# Shaping a minibinder against an IDEAL domain-containing protein

The binder covers a helical surface of an IDEAL domain-containing protein from Bacillaceae, where exposed leucine and methionine side chains sit among charged residues, and reaches toward a neighboring sheet. All structures and outcomes here are computed by modeling and comparing complexes, not measured.

Target sequence: MSDNQSFVTVGDWVTGHSINDELFTGFVEAVNAKLNTVKVYVTESDHKNTIGKTIETFQSKIKYFPPVEEQSRAHLLNLIDLSLMSGDKNWFLHLTEDLKVLDELEAASDSQYIPH

Starting binder, 94 residues: MDEFERARRRVRARSRRLAARYGDAIADVIRRYVPVREVDGHRAYLVPLPDDPRYMLIAVVDPAGRPLAVFPRGVTVAPNIKPRRVTQLIRANQ

The two are predicted to dock like this:
């Protein structure tokens, strides 16, 4: 499937409402593009009975949490923090190499000098 | 000291500062919500930042509820923290 669907993908953190308008925060476990639904593992809710469960709701009832901005760099930086807090040196080294590759690709495509 | 150990020291110092700054928010979440993961009495919580809704904390606490590890978890990075990685974080900070 093309990634031009632009809503959510598996693993995205979202906030939204269930089909019964229950407020939740969680992460996407599955997407059904044909039905325009998502399955979300609920990590926070005003309704405690939904916490720790997977719910299904419409894509129109959810949004990114928080809004998406500098996703790929911020993404790597956050994973680097997690690897450091976890004491996982091998993972840290792989992530920092990924960050260096990203920096090199961005520098090559920019071609302009940008003072700090 | 190598780069990994130096960086780890910096994030652990930040963890202590975040635990101090957001102690009330962490305590409130502990009272009101179930943890997203629990291993041997140690629990991980997602703690929305009240002053910056673009970000959450992950807080790992001991059985008494004292924060052991706190770091920012921006949901702009959301697809990449799988439950197994949260378990790894808890075990590393027990």
């Amino acid at each position: 499937m093309s990634d031009n669907q632009s809503f959510v993908t598996v693993g995205d953190w979202v906030t939204g409402h269930s089909i019964n308008d229950e407020l939740f925060t969680g992460f996407v476990e599955a997407v059904n593009a044909k039905l325009n639904t998502v399955k979300v593992y609920v990590t926070e809710s005003d309704h405690k009975n939904t916490i720790g469960k997977t719910i299904e709701t419409f894509q129109s009832k959810i949004k990114y949490f928080p809004p998406v901005e500098e996703q790929s760099r911020a993404h790597l930086l956050n994973l680097i923090d997690l690897s450091l807090m976890s004491g996982d040196k091998n993972w840290f080294l792989h992530l920092t190499e990924d960050l260096k590759v990203l920096d090199e690709l961005e520098a090559a495509s920019d071609s302009q000098y940008i003072p700090h | 000291m190598d780069e990994f150990e130096r960086a780890r020291r910096r994030v652990r110092a930040r963890s202590r500062r975040l635990a101090a700054r957001y102690g009330d928010a962490i305590a409130d979440v502990i009272r009101r919500y179930v943890p997203v993961r629990e291993v041997d009495g140690h629990r991980a919580y997602l703690v929305p930042l009240p002053d910056d809704p673009r970000y959450m904390l992950i807080a790992v606490v001991d059985p008494a509820g004292r924060p052991l590890a706190v770091f920012p978890r921006g949901v702009t990075v959301a697809p990449n923290i799988k439950p197994r990685r949260v378990t790894q974080l808890i075990r590393a900070n027990q």

The binder's first helix lies against target Leu84 and Met85, while its second covers target Leu82, Met85 and Ser86. Every substitution below is in the binder.

## Step 1: Y33L, V36N, V75W and L89H

If Y33L, V36N, V75W and L89H are introduced, binding is predicted to weaken. In the second helix, binder Leu89 covers target Leu82 and Met85, whereas histidine meets target Ser86 and Trp91 in a shifted pose. The other new side chains all find partners, but binder Arg85 loses its salt bridge to target Asp88. Lost hydrophobic packing may contribute, though no substitution is isolated.

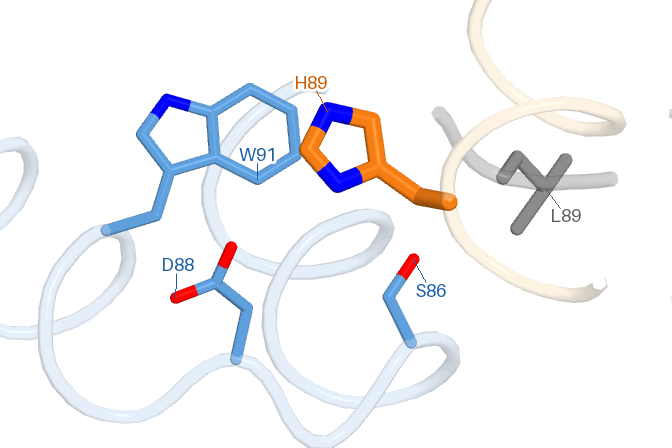
L89H near target Ser86, Asp88 and Trp91, with the old side chain gray, the new one orange and target residues blue. In every panel, a dashed line is a polar contact in that particular model; some don't hold up in repeat predictions, and the text doesn't count them.

## Step 2: V11L

In the V11L variant, modeled binding is weaker than in the starting design. Leucine keeps this first-helix position against target Leu84 and Met85 and adds Asp81, but the pose moves and binder Arg14 loses its salt bridge. Leucine's shape may fit poorly here.

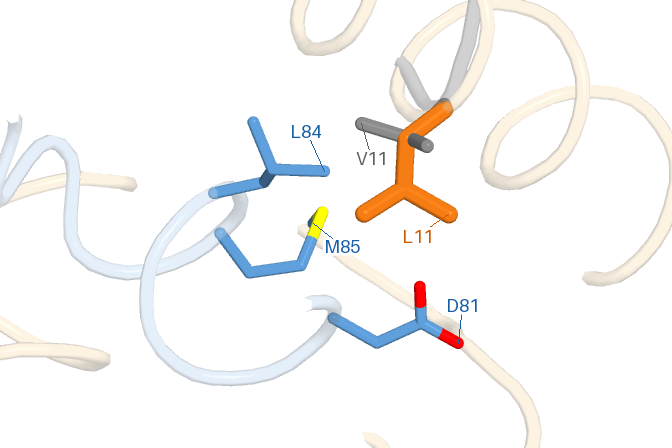
V11L beside target Asp81, Leu84 and Met85.

## Step 3: R73H, N80E, R85W and L89Y

With R73H, N80E, R85W and L89Y, the binder ends up with far worse predicted binding. The set removes binder Arg85, which pairs with target Asp88, and binder Leu89 from the hydrophobic patch. Two bulky aromatics may crowd the second helix's interface, but there is no reliable pose to check.

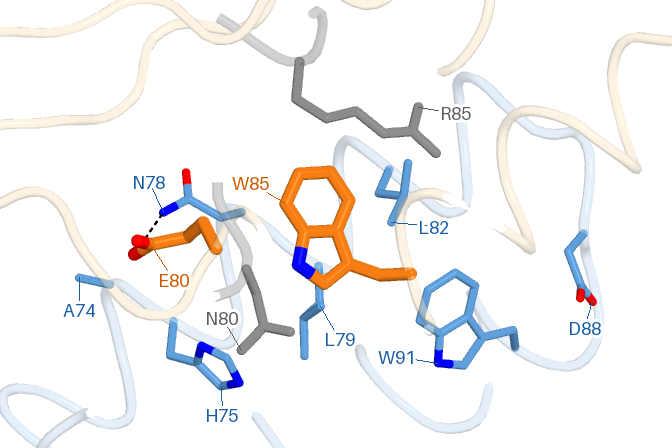
N80E and R85W with target His75, Leu82, Asp88 and Trp91.

## Step 4: R8K and V77H

Assessed with R8K and V77H, the binder is predicted to perform like the starting design. Binder Arg8's hydrogen bonds to the target backbone at Leu84 and Met85 disappear, and loop position 77 leaves target Ala74 and His75. In the shifted pose, binder Arg12 bonds to the target's Met85 backbone, which may compensate. Neither substitution is kept.

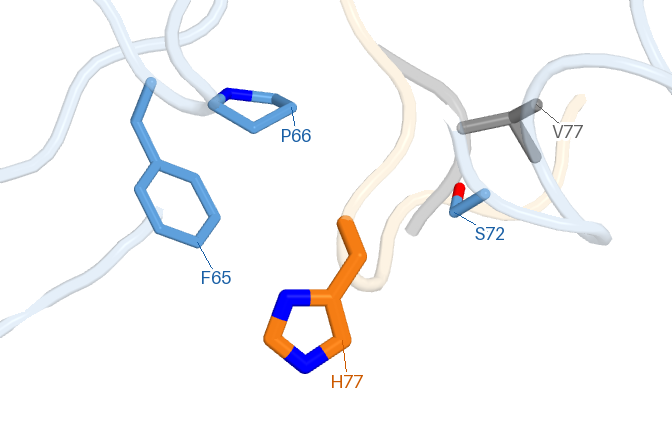
V77H near target Phe65, Pro66 and Ser72.

## Step 5: R14P

R14P is expected to weaken the complex greatly. It removes the salt bridge to target Asp81 and puts proline, which cannot donate a backbone hydrogen bond, inside the first helix. Either could explain why the binder cannot be placed with confidence.

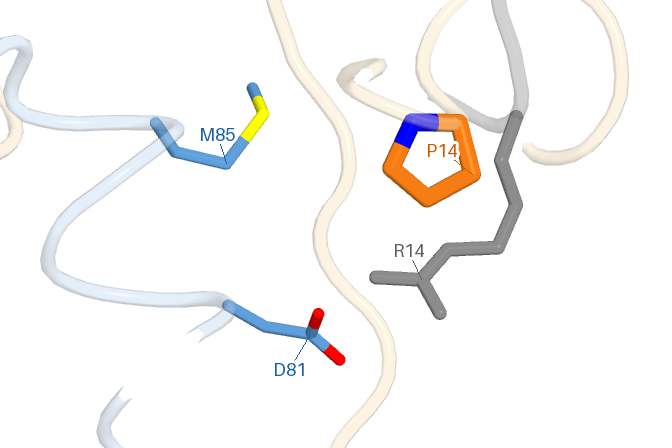
R14P overlaid on the earlier pose, beside target Asp81 and Met85.

## Step 6: V34K, L46R, A78Y and L89S

Modeling suggests that with V34K, L46R, A78Y and L89S, the binder loses much of its affinity. Serine is probably too small and polar to replace binder Leu89 against target Leu82 and Met85. Without a trustworthy pose, however, the cause remains open.

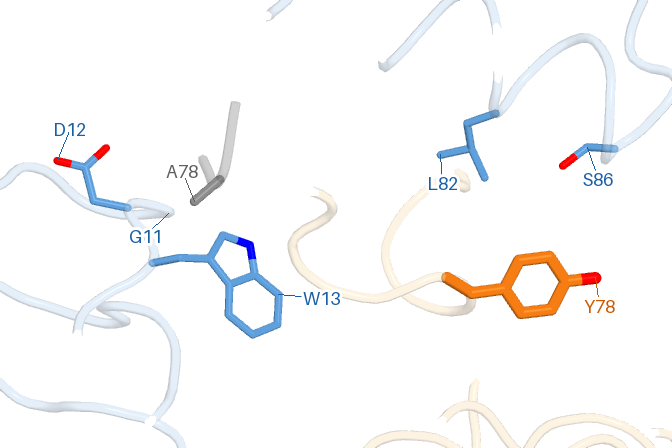
A78Y overlaid on the earlier pose, with target Gly11, Asp12 and Trp13.

## Step 7: V34P and F71L

If V34P and F71L are introduced, predicted binding improves. Binder Pro34 rests on target Val10, where valine had no consistent partner, while binder Leu71 keeps phenylalanine's contacts with target Leu82 and Met85. Proline may steady its loop, or the smaller leucine may let the binder settle into its shifted pose. Both carry forward in the best design so far.

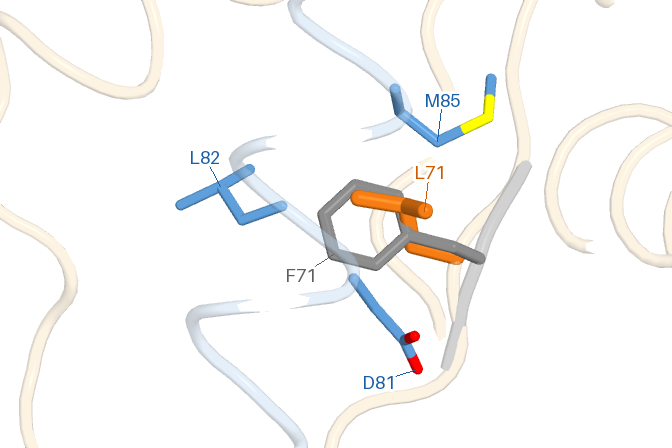
F71L beside target Asp81, Leu82 and Met85.

## Step 8: P48R and M56K

In the P48R and M56K variant, computed binding is about as strong as in the best design so far. Both strand positions largely let go of the target's sheet: 48 leaves target Tyr41, and 56 leaves target Trp13 and Phe27. New contacts in a shifted pose, including some with target Asn78, may offset this. The pair is dropped.

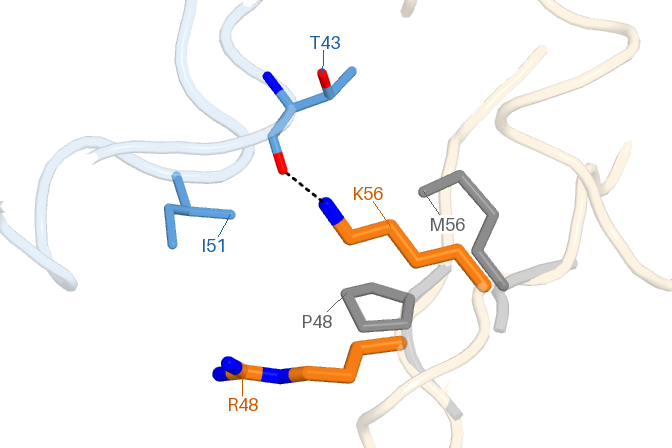
M56K and P48R with target Thr43 and Ile51.

## Step 9: F4Y and M56L

With F4Y and M56L, the binder ends up binding better in the model. Binder Tyr4 keeps an aromatic ring against target Leu84, Lys89 and Phe92 and adds a hydrogen bond to the target's Gly87 backbone. Binder Leu56 stays on target Trp13 and Phe27, which suit a nonpolar neighbor. Either could be responsible, and both are kept.

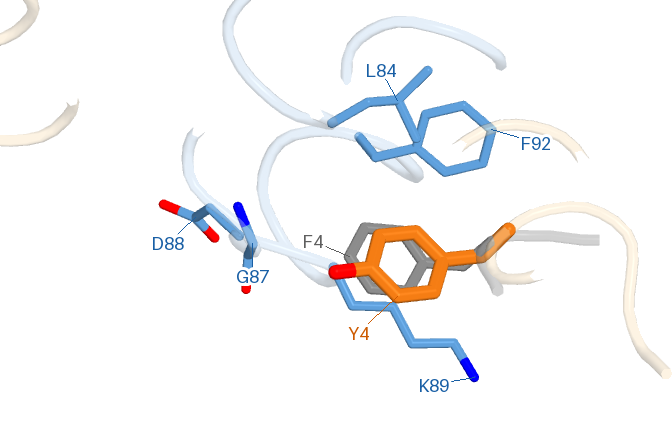
F4Y among target Leu84, Gly87, Lys89 and Phe92.

## Step 10: V11A

Assessed with V11A, the binder is predicted to underperform the best design so far. Alanine still touches target Leu84 and Met85, but its single methyl probably fills the space less well. Binder Arg8 also stops packing against target Leu84.

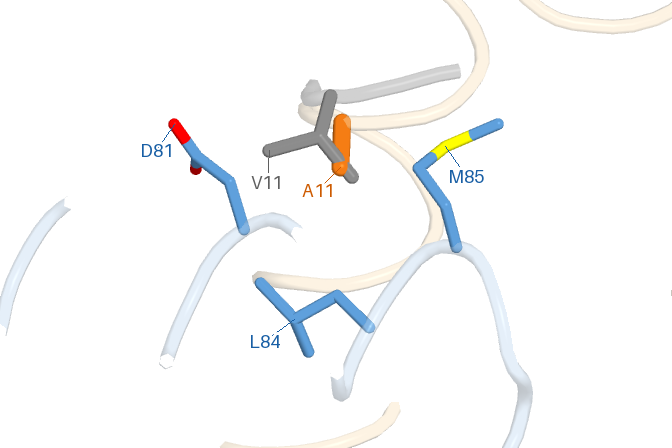
V11A beside target Asp81, Leu84 and Met85.

## Step 11: Y4F and Q88E

Together, Y4F and Q88E are expected to weaken the complex sharply. Position 4 loses its hydroxyl, and binder Gln88's hydrogen bond to target Asp88 gives way to two neighboring negative charges as the pose shifts. Since earlier designs tolerate Phe4, repulsion seems the larger problem, though it is not tested alone.

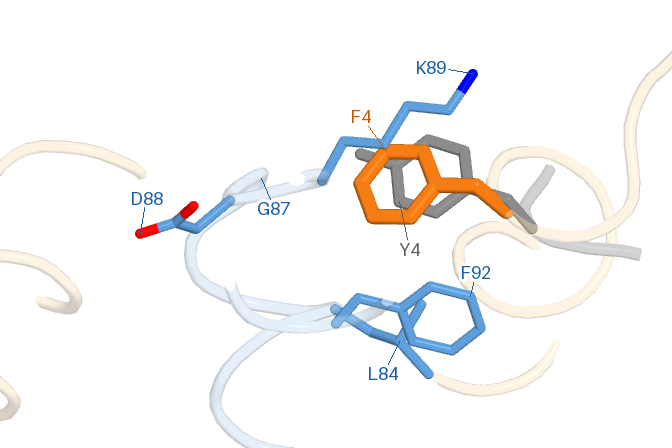
Y4F among target Leu84, Gly87, Lys89 and Phe92.

## Step 12: L46F

Modeling suggests that with L46F, the binder gains affinity. On the second strand, leucine touches target Phe27, while phenylalanine reaches target Gly11 as well. Glycine has no side chain, so it plausibly leaves room for a flat ring against the sheet. Phe46 joins the best design so far.

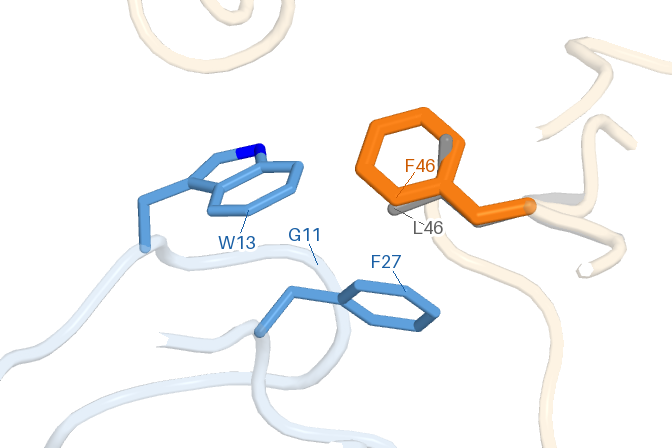
L46F with target Gly11, Trp13 and Phe27.

## Step 13: V11H and S15M

If V11H and S15M are introduced, predicted binding falls steeply. Binder His11 puts a polar ring against target Asp81, Leu84 and Met85, while binder Met15 only grazes the Met85 that serine rested on. Binder Arg8 and Gln88 also lose hydrogen bonds. One or both larger side chains may disturb the first helix's fit.

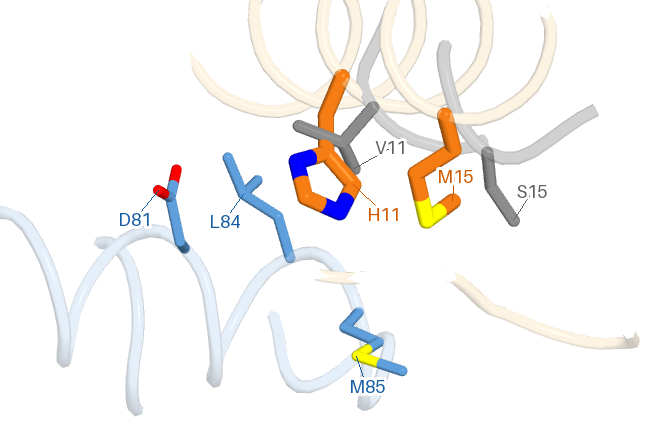
V11H and S15M beside target Asp81, Leu84 and Met85.

## Step 14: R85Y

In the R85Y variant, modeled binding is weaker than in the best design so far. Tyrosine keeps arginine's contact with target Trp91 and adds Leu79 and Leu82, so local packing does not explain the result. The loss of positive charge near target Asp88 may matter, as may lost contacts with target Phe27 and Asn78.

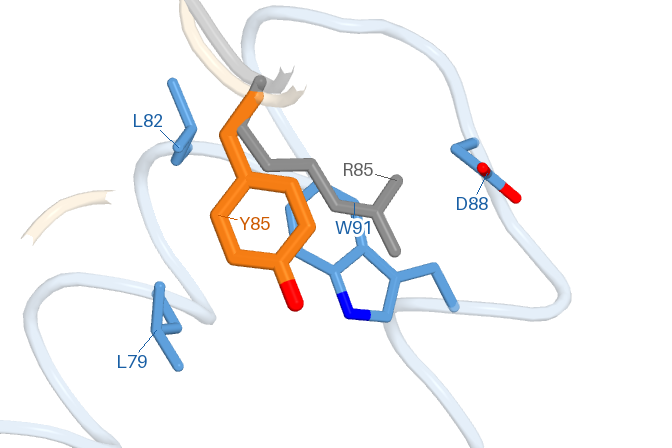
R85Y among target Leu79, Leu82, Asp88 and Trp91.

## Step 15: D2Y and V75S

With D2Y and V75S, the binder ends up with much poorer predicted binding. Binder Asp2 forms a salt bridge with target Lys89 and binder Val75 leans on target Thr43, but neither replacement holds a steady contact. These two loop losses may add up, along with lost contacts at target Val10 and Glu29.

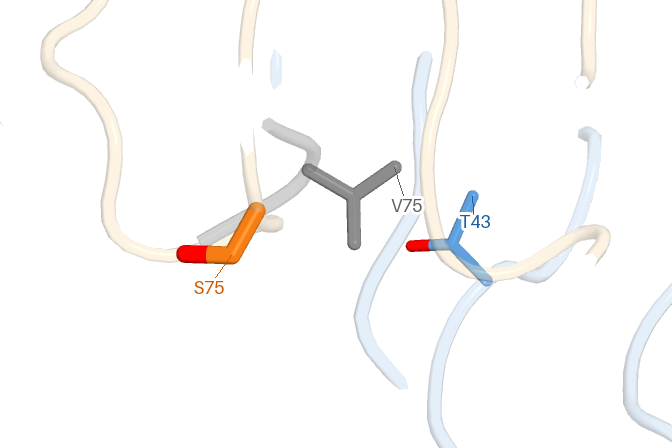
V75S near target Thr43.

## Step 16: R8I, V11I, L56I and R73V

Assessed with R8I, V11I, L56I and R73V, the binder is predicted to outperform the best design so far. Binder Ile11 adds target Asp81 to valine's contacts, as leucine did, but retains valine's beta-branching, which may fit better. The other three positions loosen their contacts, while binder Arg12 gains a hydrogen bond to the target's Met85 backbone and binder Gly74 gains one to target Asn78. All four are kept, with no way to apportion credit.

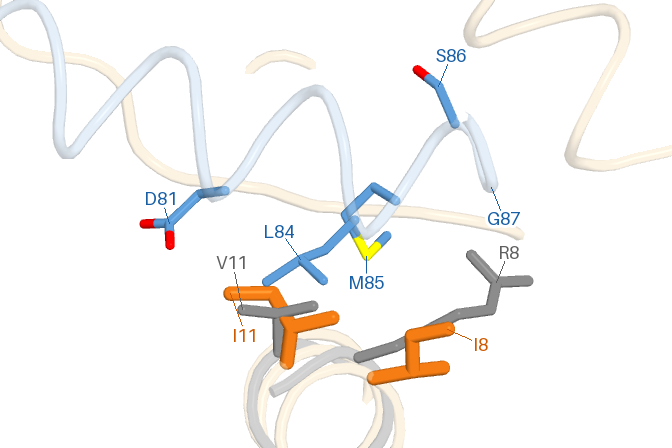
V11I and R8I beside target Asp81, Leu84, Met85 and Gly87.

## What this target wants

The design from step 16 is the best overall, with far better predicted binding than the start.

Final sequence: MDEYERAIRRIRARSRRLAARYGDAIADVIRRYPPVREVDGHRAYFVPLPDDPRYILIAVVDPAGRPLAVLPVGVTVAPNIKPRRVTQLIRANQ

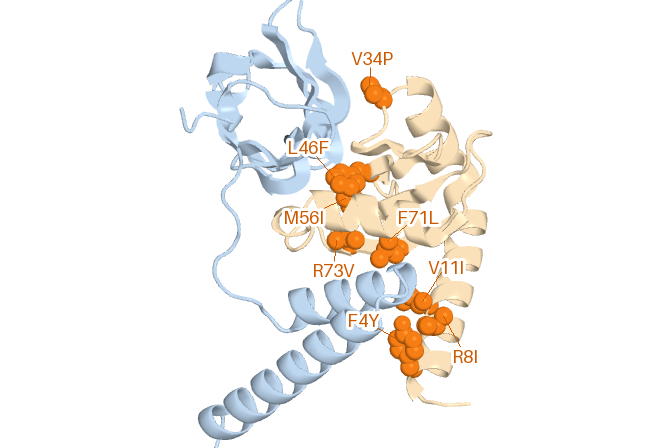
The final complex, with the target pale blue, the binder pale orange and side chains that differ from the start as orange spheres.

The predictions favor well-fitted hydrophobic cover over target Leu82, Leu84 and Met85. On the binder, that means an aromatic at position 4, leucine at 71 and 89, and beta-branched valine or isoleucine at 11, where alanine and leucine each fare worse. Every variant replacing Leu89 also does worse, though always alongside other substitutions.

On the target's sheet, they favor binder Phe46 over target Gly11 and Phe27, the only gain traced to a single substitution. Binder Pro34 and Val75 provide further nonpolar contact.

Around this core, they favor complementary polar groups: binder Arg14 facing target Asp81, and binder Arg85 and Gln88 facing target Asp88. They argue against proline within the first helix, tyrosine at 85 despite its extra contacts, and probably any negative charge beside target Asp88.